# Recognition of an anti-anti-sigma factor by a minibinder

The target is an anti-anti-sigma factor, a member of a family that helps regulate bacterial transcription. Its site is largely helical, with nonpolar side chains interspersed among threonines and charged residues.

Target sequence, possibly a single domain: MPLNIRTEGDLAILSHFGQLLNDPKHFDASLDLKELLEQGYRHVVLDLRGVREMGATSIGLLTTLTRLVRQQGGEVVLANANHGTKDFIEMMRMDAYWDLFDSLEEAKSFYRRVST

Starting binder, 90 residues: GLSEEQADEIEAEVDRMVPDFPAPTIERFKELLKEDLRLFYQIMSAIARHRIHEAAVQGDPEAEEEAREFLRSLHRVFAEANGEEYRDPQ

Here is the predicted structure of the unmutated complex.
């Protein structure tokens, strides 16, 4: 399933990470993300719904996308990580790198709060 | 396992490859190098491969070569630590 990018208000939401590794279509989505950043989107959610196991390739992809956003002064949070994914992120102390939310709605609420 | 010299060499390259990571995260990666070399290698090589691709897309050959050199260093050190001869991947 290809990586999906959509917008809701001023948020950019990326989803469907479950099978995307070094795939040329994955890189096309990174270019689409760069275009949204050029348009001024600065609030990004990486929606991990459907990701069964966090692994080395997932970390490589997620950190690369996050760097692209942060280089432009944007923010990135994670949503919908399952228990094993949260454990892996905490084991690698990457909870210092990302805020994690149990649901997409909680991530959206976070961005609404920082906007006020 | 890794010699002290090999570990010091790789640790210095971690700082260069992921400067955007918070200090606690970088420290954890350096600990992982000694605790679980295979997992460290898998994670860092994946990061390096994504950095190579990004540098190529952005037209930054110096950054691309830096990431490629790091990947070669990871492969060499991992092979040596496992008692293997270095071979070009097919």
């Amino acid at each position: 399933m290809p990586l999906n990018i959509r917008t809701e208000g001023d948020l950019a939401i990326l989803s469907h990470f479950g099978q995307l590794l070094n795939d040329p279509k994955h890189f096309d989505a990174s270019l689409d993300l760069k275009e949204l950043l050029e348009q001024g989107y600065r609030h990004v959610v990486l929606d991990l719904r459907g990701v069964r196991e966090m692994g080395a390739t997932s970390i490589g992809l997620l950190t690369t996308l996050t760097r692209l956003v942060r280089q432009q002064g944007g923010e990135v949070v994670l949503a919908n990580a399952n228990h094993g994914t949260k454990d892996f992120i905490e084991m690698m102390r990457m909870d210092a790198y990302w805020d994690l939310f149990d649901s997409l709605e909680e991530a959206k609420s976070f961005y609404r709060r920082v906007s006020t | 396992g890794l010699s002290e010299e090999q570990a010091d060499e790789i640790e210095a390259e971690v700082d260069r490859m992921v400067p955007d990571f918070p200090a606690p995260t970088i420290e954890r990666f350096k600990e992982l190098l000694k605790e679980d070399l295979r997992l460290f290698y898998q994670i860092m090589s994946a990061i390096a491969r994504h950095r190579i691709h990004e540098a190529a897309v952005q037209g930054d050959p110096e950054a691309e070569e830096e990431a490629r050199e790091f990947l070669r260093s990871l492969h060499r050190v991992f092979a040596e630590a496992n008692g293997e001869e270095y071979r070009d991947p097919q």

All structures, and all judgments of whether binding rises, falls or holds, are computed rather than measured. Each design is made from the baseline, the best design so far, and compared with it. Mutations always refer to the binder.

## T25V and H50S

In binder helix 2, T25 touches target R93 and M94 and hydrogen-bonds to the R93 backbone. In helix 3, H50 rests against target G60, L61 and T64. What the pair does to predicted binding is strengthen it, and both mutations enter the baseline. V25 keeps the packing without the hydrogen bond, while S50 hydrogen-bonds to target T64 and the G60 backbone. A small hydroxyl may suit this close approach, although neither mutation is tested alone.

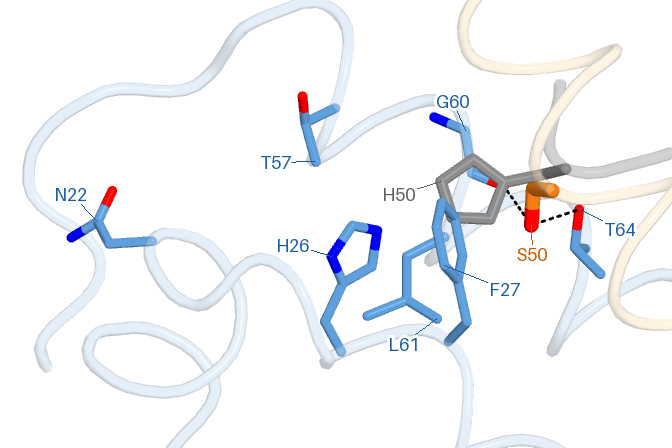
H50S near target G60 and T64, with the old side chain gray, the new one orange and target residues blue. Only one of the repeated predictions is pictured each time, with dashes for its possible hydrogen bonds; only those that persist from model to model count as bonds in the text.

## V25F and Q42Y

V25 contacts target R93 and M94, while Q42 in helix 3 grazes target A56. The variant's predicted affinity decreases sharply. F25 meets target M92 and M94, and Y42 stays peripheral. The ring at 25 may be too bulky for helix 2 to seat well.

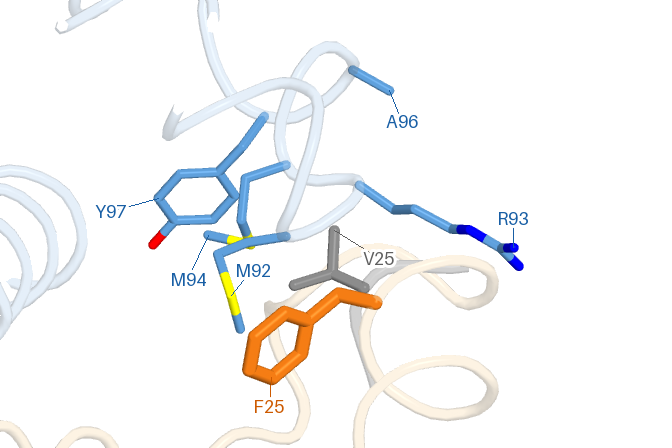
V25F beside target M92, R93 and M94.

## F21G, F29G and R49N

Loop residue F21 lies against target T63, M94 and Y97; F29 touches target M92, and R49 skims target F27. The computed outcome, relative to the baseline, is a large loss. No reliable bound arrangement emerges. Replacing two rings with glycine plausibly removes nonpolar packing and loosens the fold.

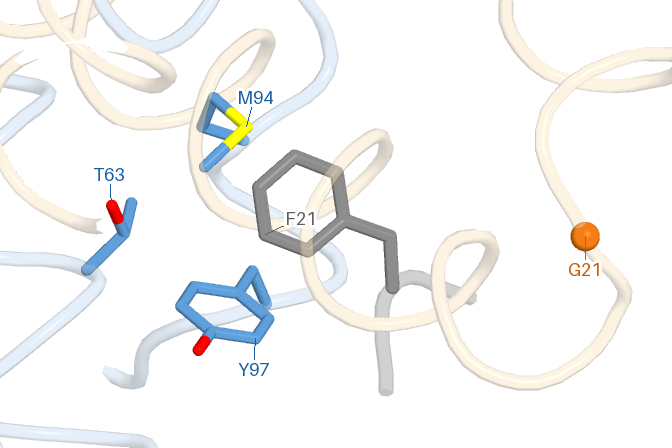
F21G, laid onto the earlier pose, near target T63, M94 and Y97.

## P24D, L39I and A46F

Binder P24 and L39 lightly touch target R93 and M91, respectively, and A46 sits against target A56. What these mutations produce is much weaker predicted binding. The binder cannot be placed with confidence. One possible cause is that phenylalanine overfills the space alanine occupies.

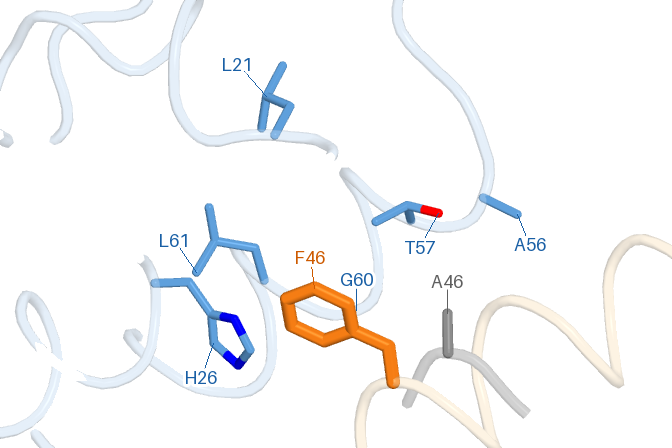
A46F near target A56, T57 and G60.

## Q42D and E54A

Q42 grazes target A56, while E54 in helix 3 touches target T64 and forms a salt bridge with target R67. The pair's predicted effect is to strengthen binding, and both mutations are carried forward. D42 and A54 make only glancing contacts, but binder Q58 now reaches target L68. Removing glutamate may let the helix settle, outweighing the lost salt bridge, though D42 could also contribute.

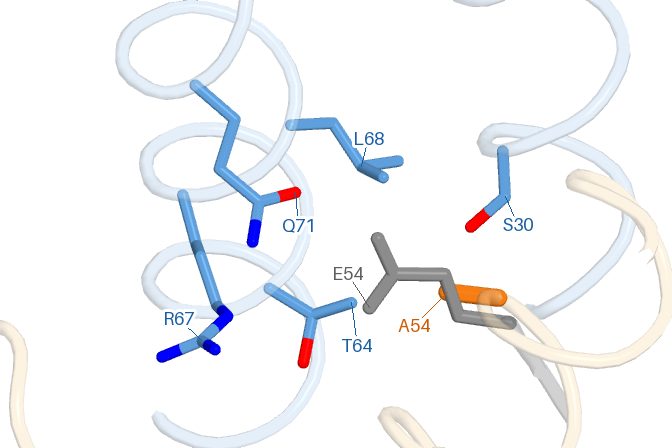
E54A near target T64, R67 and L68.

## R28S, F29K and I43T

R28 hydrogen-bonds to the target M91 backbone and lies along M92 and R93. F29 also touches target M92, and I43 meets target A56 and I59. The variant's computed affinity falls steeply, and its placement is uncertain. Polar replacements probably cover this nonpolar patch poorly.

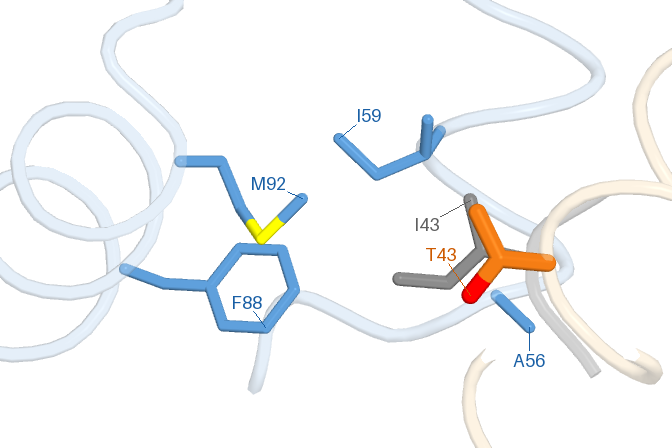
I43T, laid onto the earlier pose, near target A56 and I59.

## D20E and Q58L

Loop residue D20 touches target R67 and hydrogen-bonds to target Y97; Q58 in helix 3 contacts target K34 and L68. The predicted outcome is a wash, so the baseline stands. E20 forms a salt bridge with target R67, and L58 meets target S30, L31 and K34. Losses elsewhere, including the bond from binder S50 to target T64, may offset these contacts.

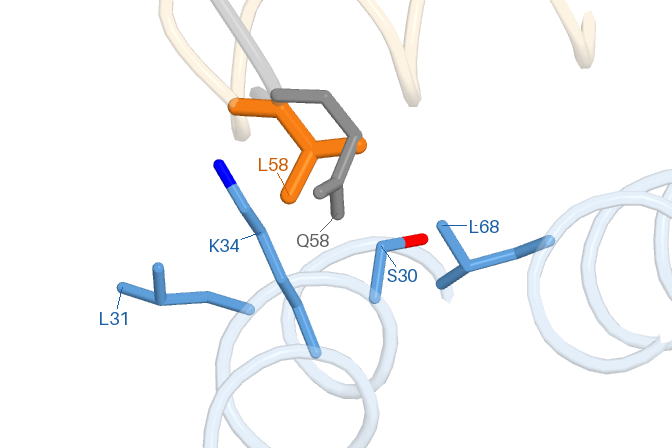
Q58L near target S30, L31 and K34, with the old binder laid onto the new pose.

## I43W and R51Q

I43 contacts target A56 and I59. Farther along helix 3, R51 hydrogen-bonds to target T64 and lies against target R67, another positive charge. The pair produces weaker modelled binding. W43 reaches target A56, F88 and M92, while Q51 scarcely engages its neighbours. Lost arginine contacts or tryptophan's bulk may outweigh any relief from repulsion.

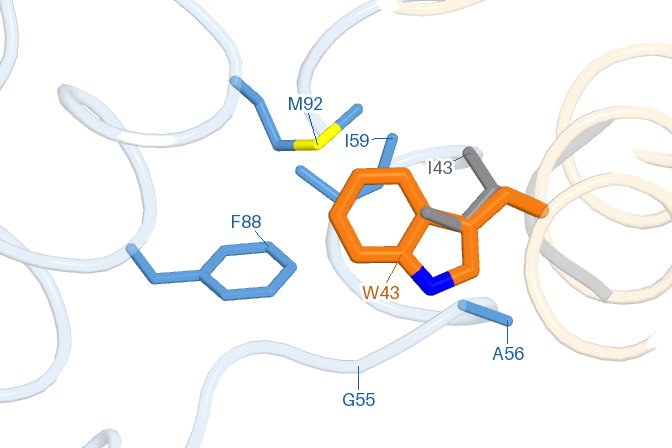
I43W among target A56, I59, F88 and M92.

## I10L, V18F and Q58L

I10 in helix 1 and V18 in the following loop make no persistent target contact; Q58 touches target K34 and L68. What the trio does to predicted binding is strengthen it, and all three join the baseline. L58 meets target S30, L31 and K34, and binder P24 settles against target R93 and A96. L10 and F18 remain off the interface. Because Q58L brings no gain alongside D20E, these two may help indirectly by shaping the binder.

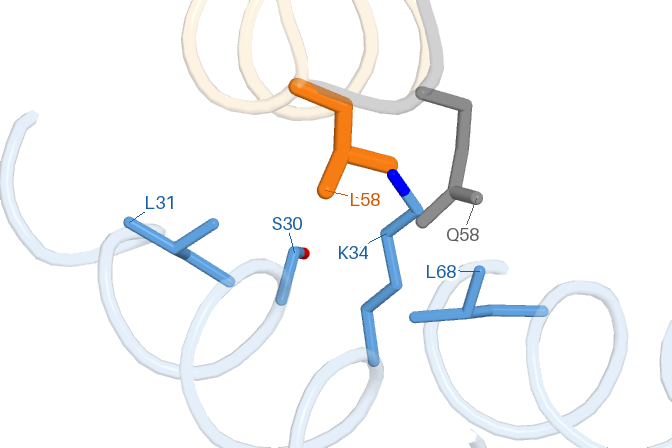
Q58L among target S30, L31, K34 and L68.

## F21M and L58V

F21 rests on target T63 and Y97, and L58 on target S30, L31 and K34. The variant's predicted affinity is maintained, leaving the baseline unchanged. M21 keeps both partners, and V58 loses only target L31. Nonpolar character appears to matter more here than exact shape.

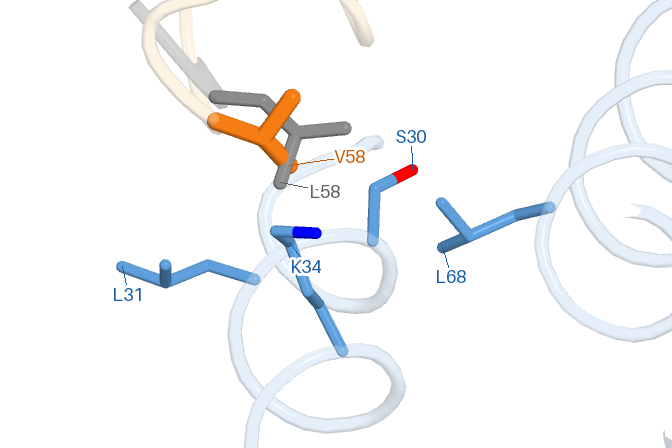
L58V beside target S30, L31 and K34.

## P24Q, R28L and V57G

Binder P24 touches target R93 and A96, R28 bonds to the target M91 backbone, and V57 meets target F27. The computed outcome against the baseline is a loss. Q24 retains only target R93, L28 only target M92, and G57 little contact at all. The binder shifts, and its E31 loses a salt bridge to target R93, suggesting that helix 2 is less well anchored.

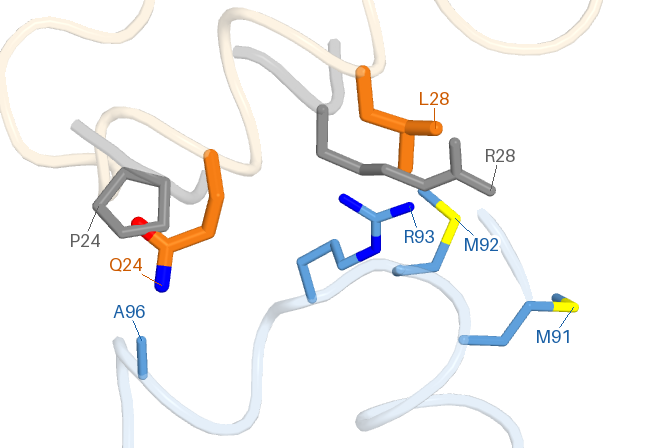
R28L and P24Q near target M91, M92, R93 and A96.

## P24A, R51Q and E84I

Binder P24 contacts target R93 and A96, R51 lies against target R67, and loop residue E84 has no lasting target contact. What these mutations produce is weaker predicted binding. A24 merely brushes target R93. Q51 hydrogen-bonds to target T64, but binder S50 loses both its hydrogen bonds. Glutamine may compete with that serine, though its effect is not isolated.

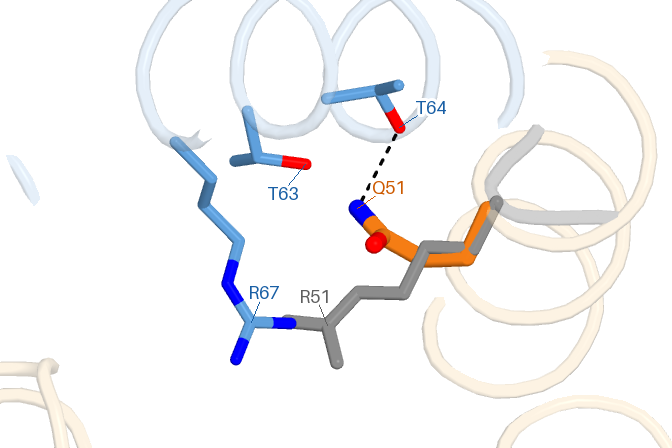
R51Q beside target T63, T64 and R67.

## M17I, D42Q and V57A

M17 in helix 1 has no stable target contact, D42 grazes target A56, and V57 touches target F27. The mutations leave predicted binding as it is and are not kept. Their contacts are essentially unchanged, suggesting that neither the charge at 42 nor the branching at 57 is essential.

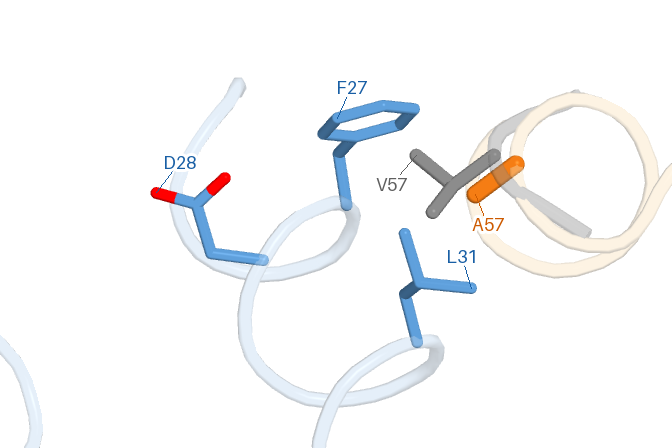
V57A near target F27, D28 and L31.

## H53E and V57I

H53 and V57, a turn apart in helix 3, both touch target F27. The variant's computed affinity holds steady, and the baseline stands. Both replacements keep that contact, and I57 adds target L31. This part of the interface seems to tolerate varied side chains.

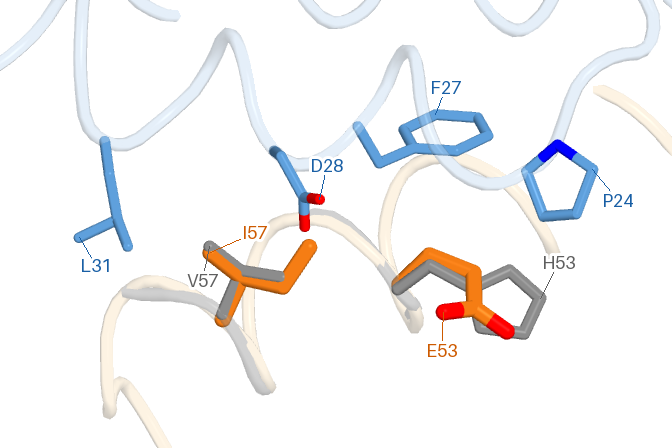
V57I and H53E near target F27 and L31.

## F21Q and P22E

In the binder loop, F21 contacts target T63 and Y97, and P22 target A96 and Y97. The predicted outcome is a loss. Q21 gives up target T63, while E22 keeps proline's partners. Polar groups probably suit this surface less well, and losing proline may loosen the loop.

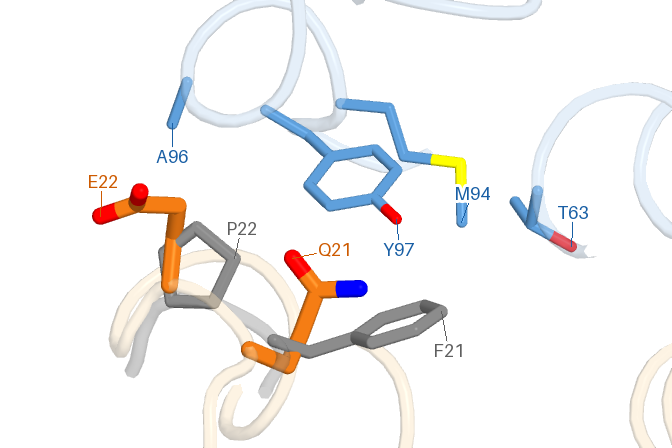
P22E and F21Q near target T63, A96 and Y97.

## H53A and A54V

H53 rests on target F27, while A54 skims target F27, S30 and T64. The pair produces essentially unaltered modelled binding and is not kept. A53 preserves its contact and V54 engages all three neighbours, but binder S50 loses its bond to target T64, perhaps cancelling any benefit.

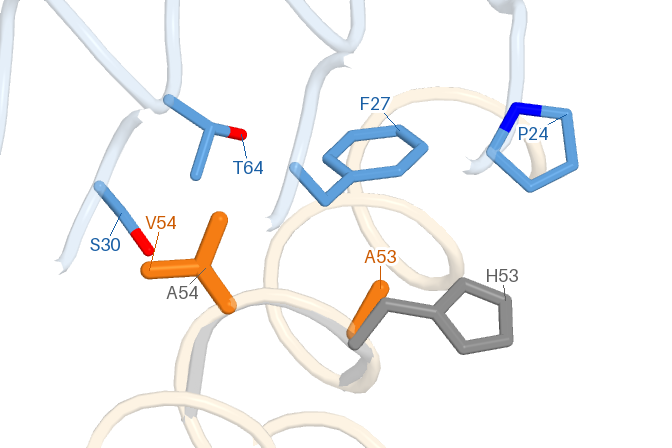
A54V and H53A near target F27, S30 and T64.

## F21L, P24K and A54K

F21 touches target T63 and Y97, binder P24 meets target R93 and A96, and A54 grazes target F27, S30 and T64. What the trio does to predicted binding is weaken it greatly. No dependable pose shows why, though the lysines may be repelled by target R93 and R67.

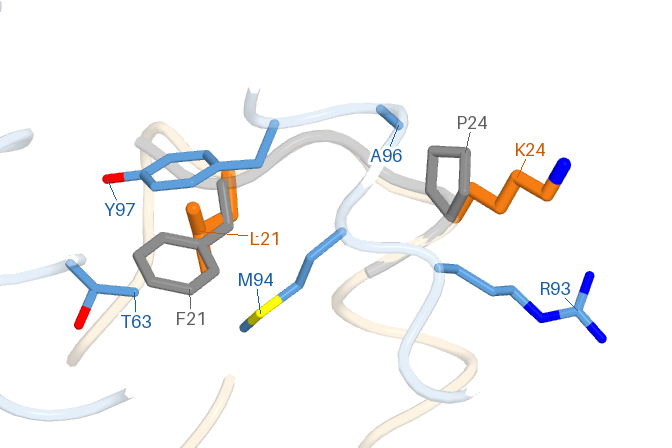
F21L and P24K, laid onto the earlier pose, near target T63, R93 and Y97.

## A54L and L58M

A54 lightly touches target F27, S30 and T64, and L58 contacts target S30, L31 and K34. The variant's predicted affinity is maintained, so the baseline remains. Both larger side chains reach target L68, while binder S50 again loses its bond to target T64. The exchange appears roughly even.

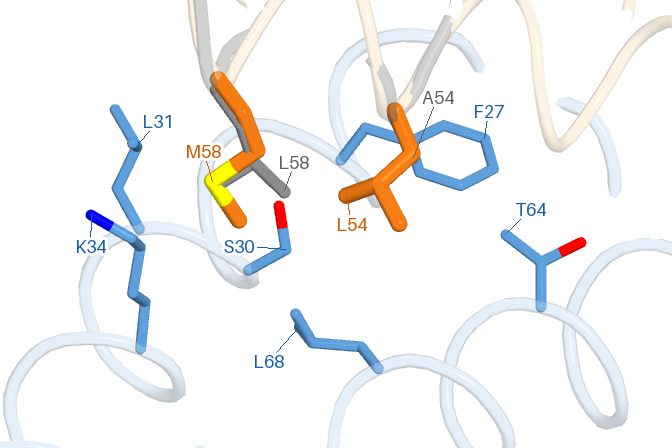
L58M and A54L near target F27, K34, T64 and L68.

## What the target favors

The best design carries I10L, V18F, T25V, Q42D, H50S, E54A and Q58L. Its interface is confidently modelled, and its predicted binding is far better than that of the starting binder.

Best sequence: GLSEEQADELEAEVDRMFPDFPAPVIERFKELLKEDLRLFYDIMSAIARSRIHAAAVLGDPEAEEEAREFLRSLHRVFAEANGEEYRDPQ

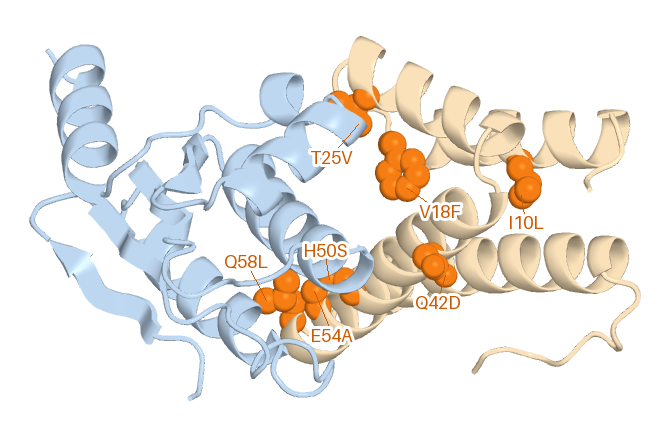
The whole complex, with the target pale blue, the binder pale orange and mutated side chains as orange spheres.

The predictions favor nonpolar cover for target M92, M94, A96 and Y97, supplied by phenylalanine or methionine at binder position 21, prolines at 22 and 24, a compact V25, F29 and L32. Beside them, binder R28 bonds to the target M91 backbone, while binder D20 and E31 pair with target R67 and R93.

Along binder helix 3, they favor I43, A46 and I47 over target A56 and I59, a small hydrogen-bonding serine at 50, and arginine at 51 despite the nearby like charge. Positions 54, 57 and 58 accept several nonpolar side chains, and 53 is permissive. Binder L10 and F18 may give indirect support.

The changes to avoid, each seen only in combination with others, are large rings at 25, 43 or 46, glycine or polar residues at 21 or 29, charges at 22, 24 or 54, and replacement of R28 or R51.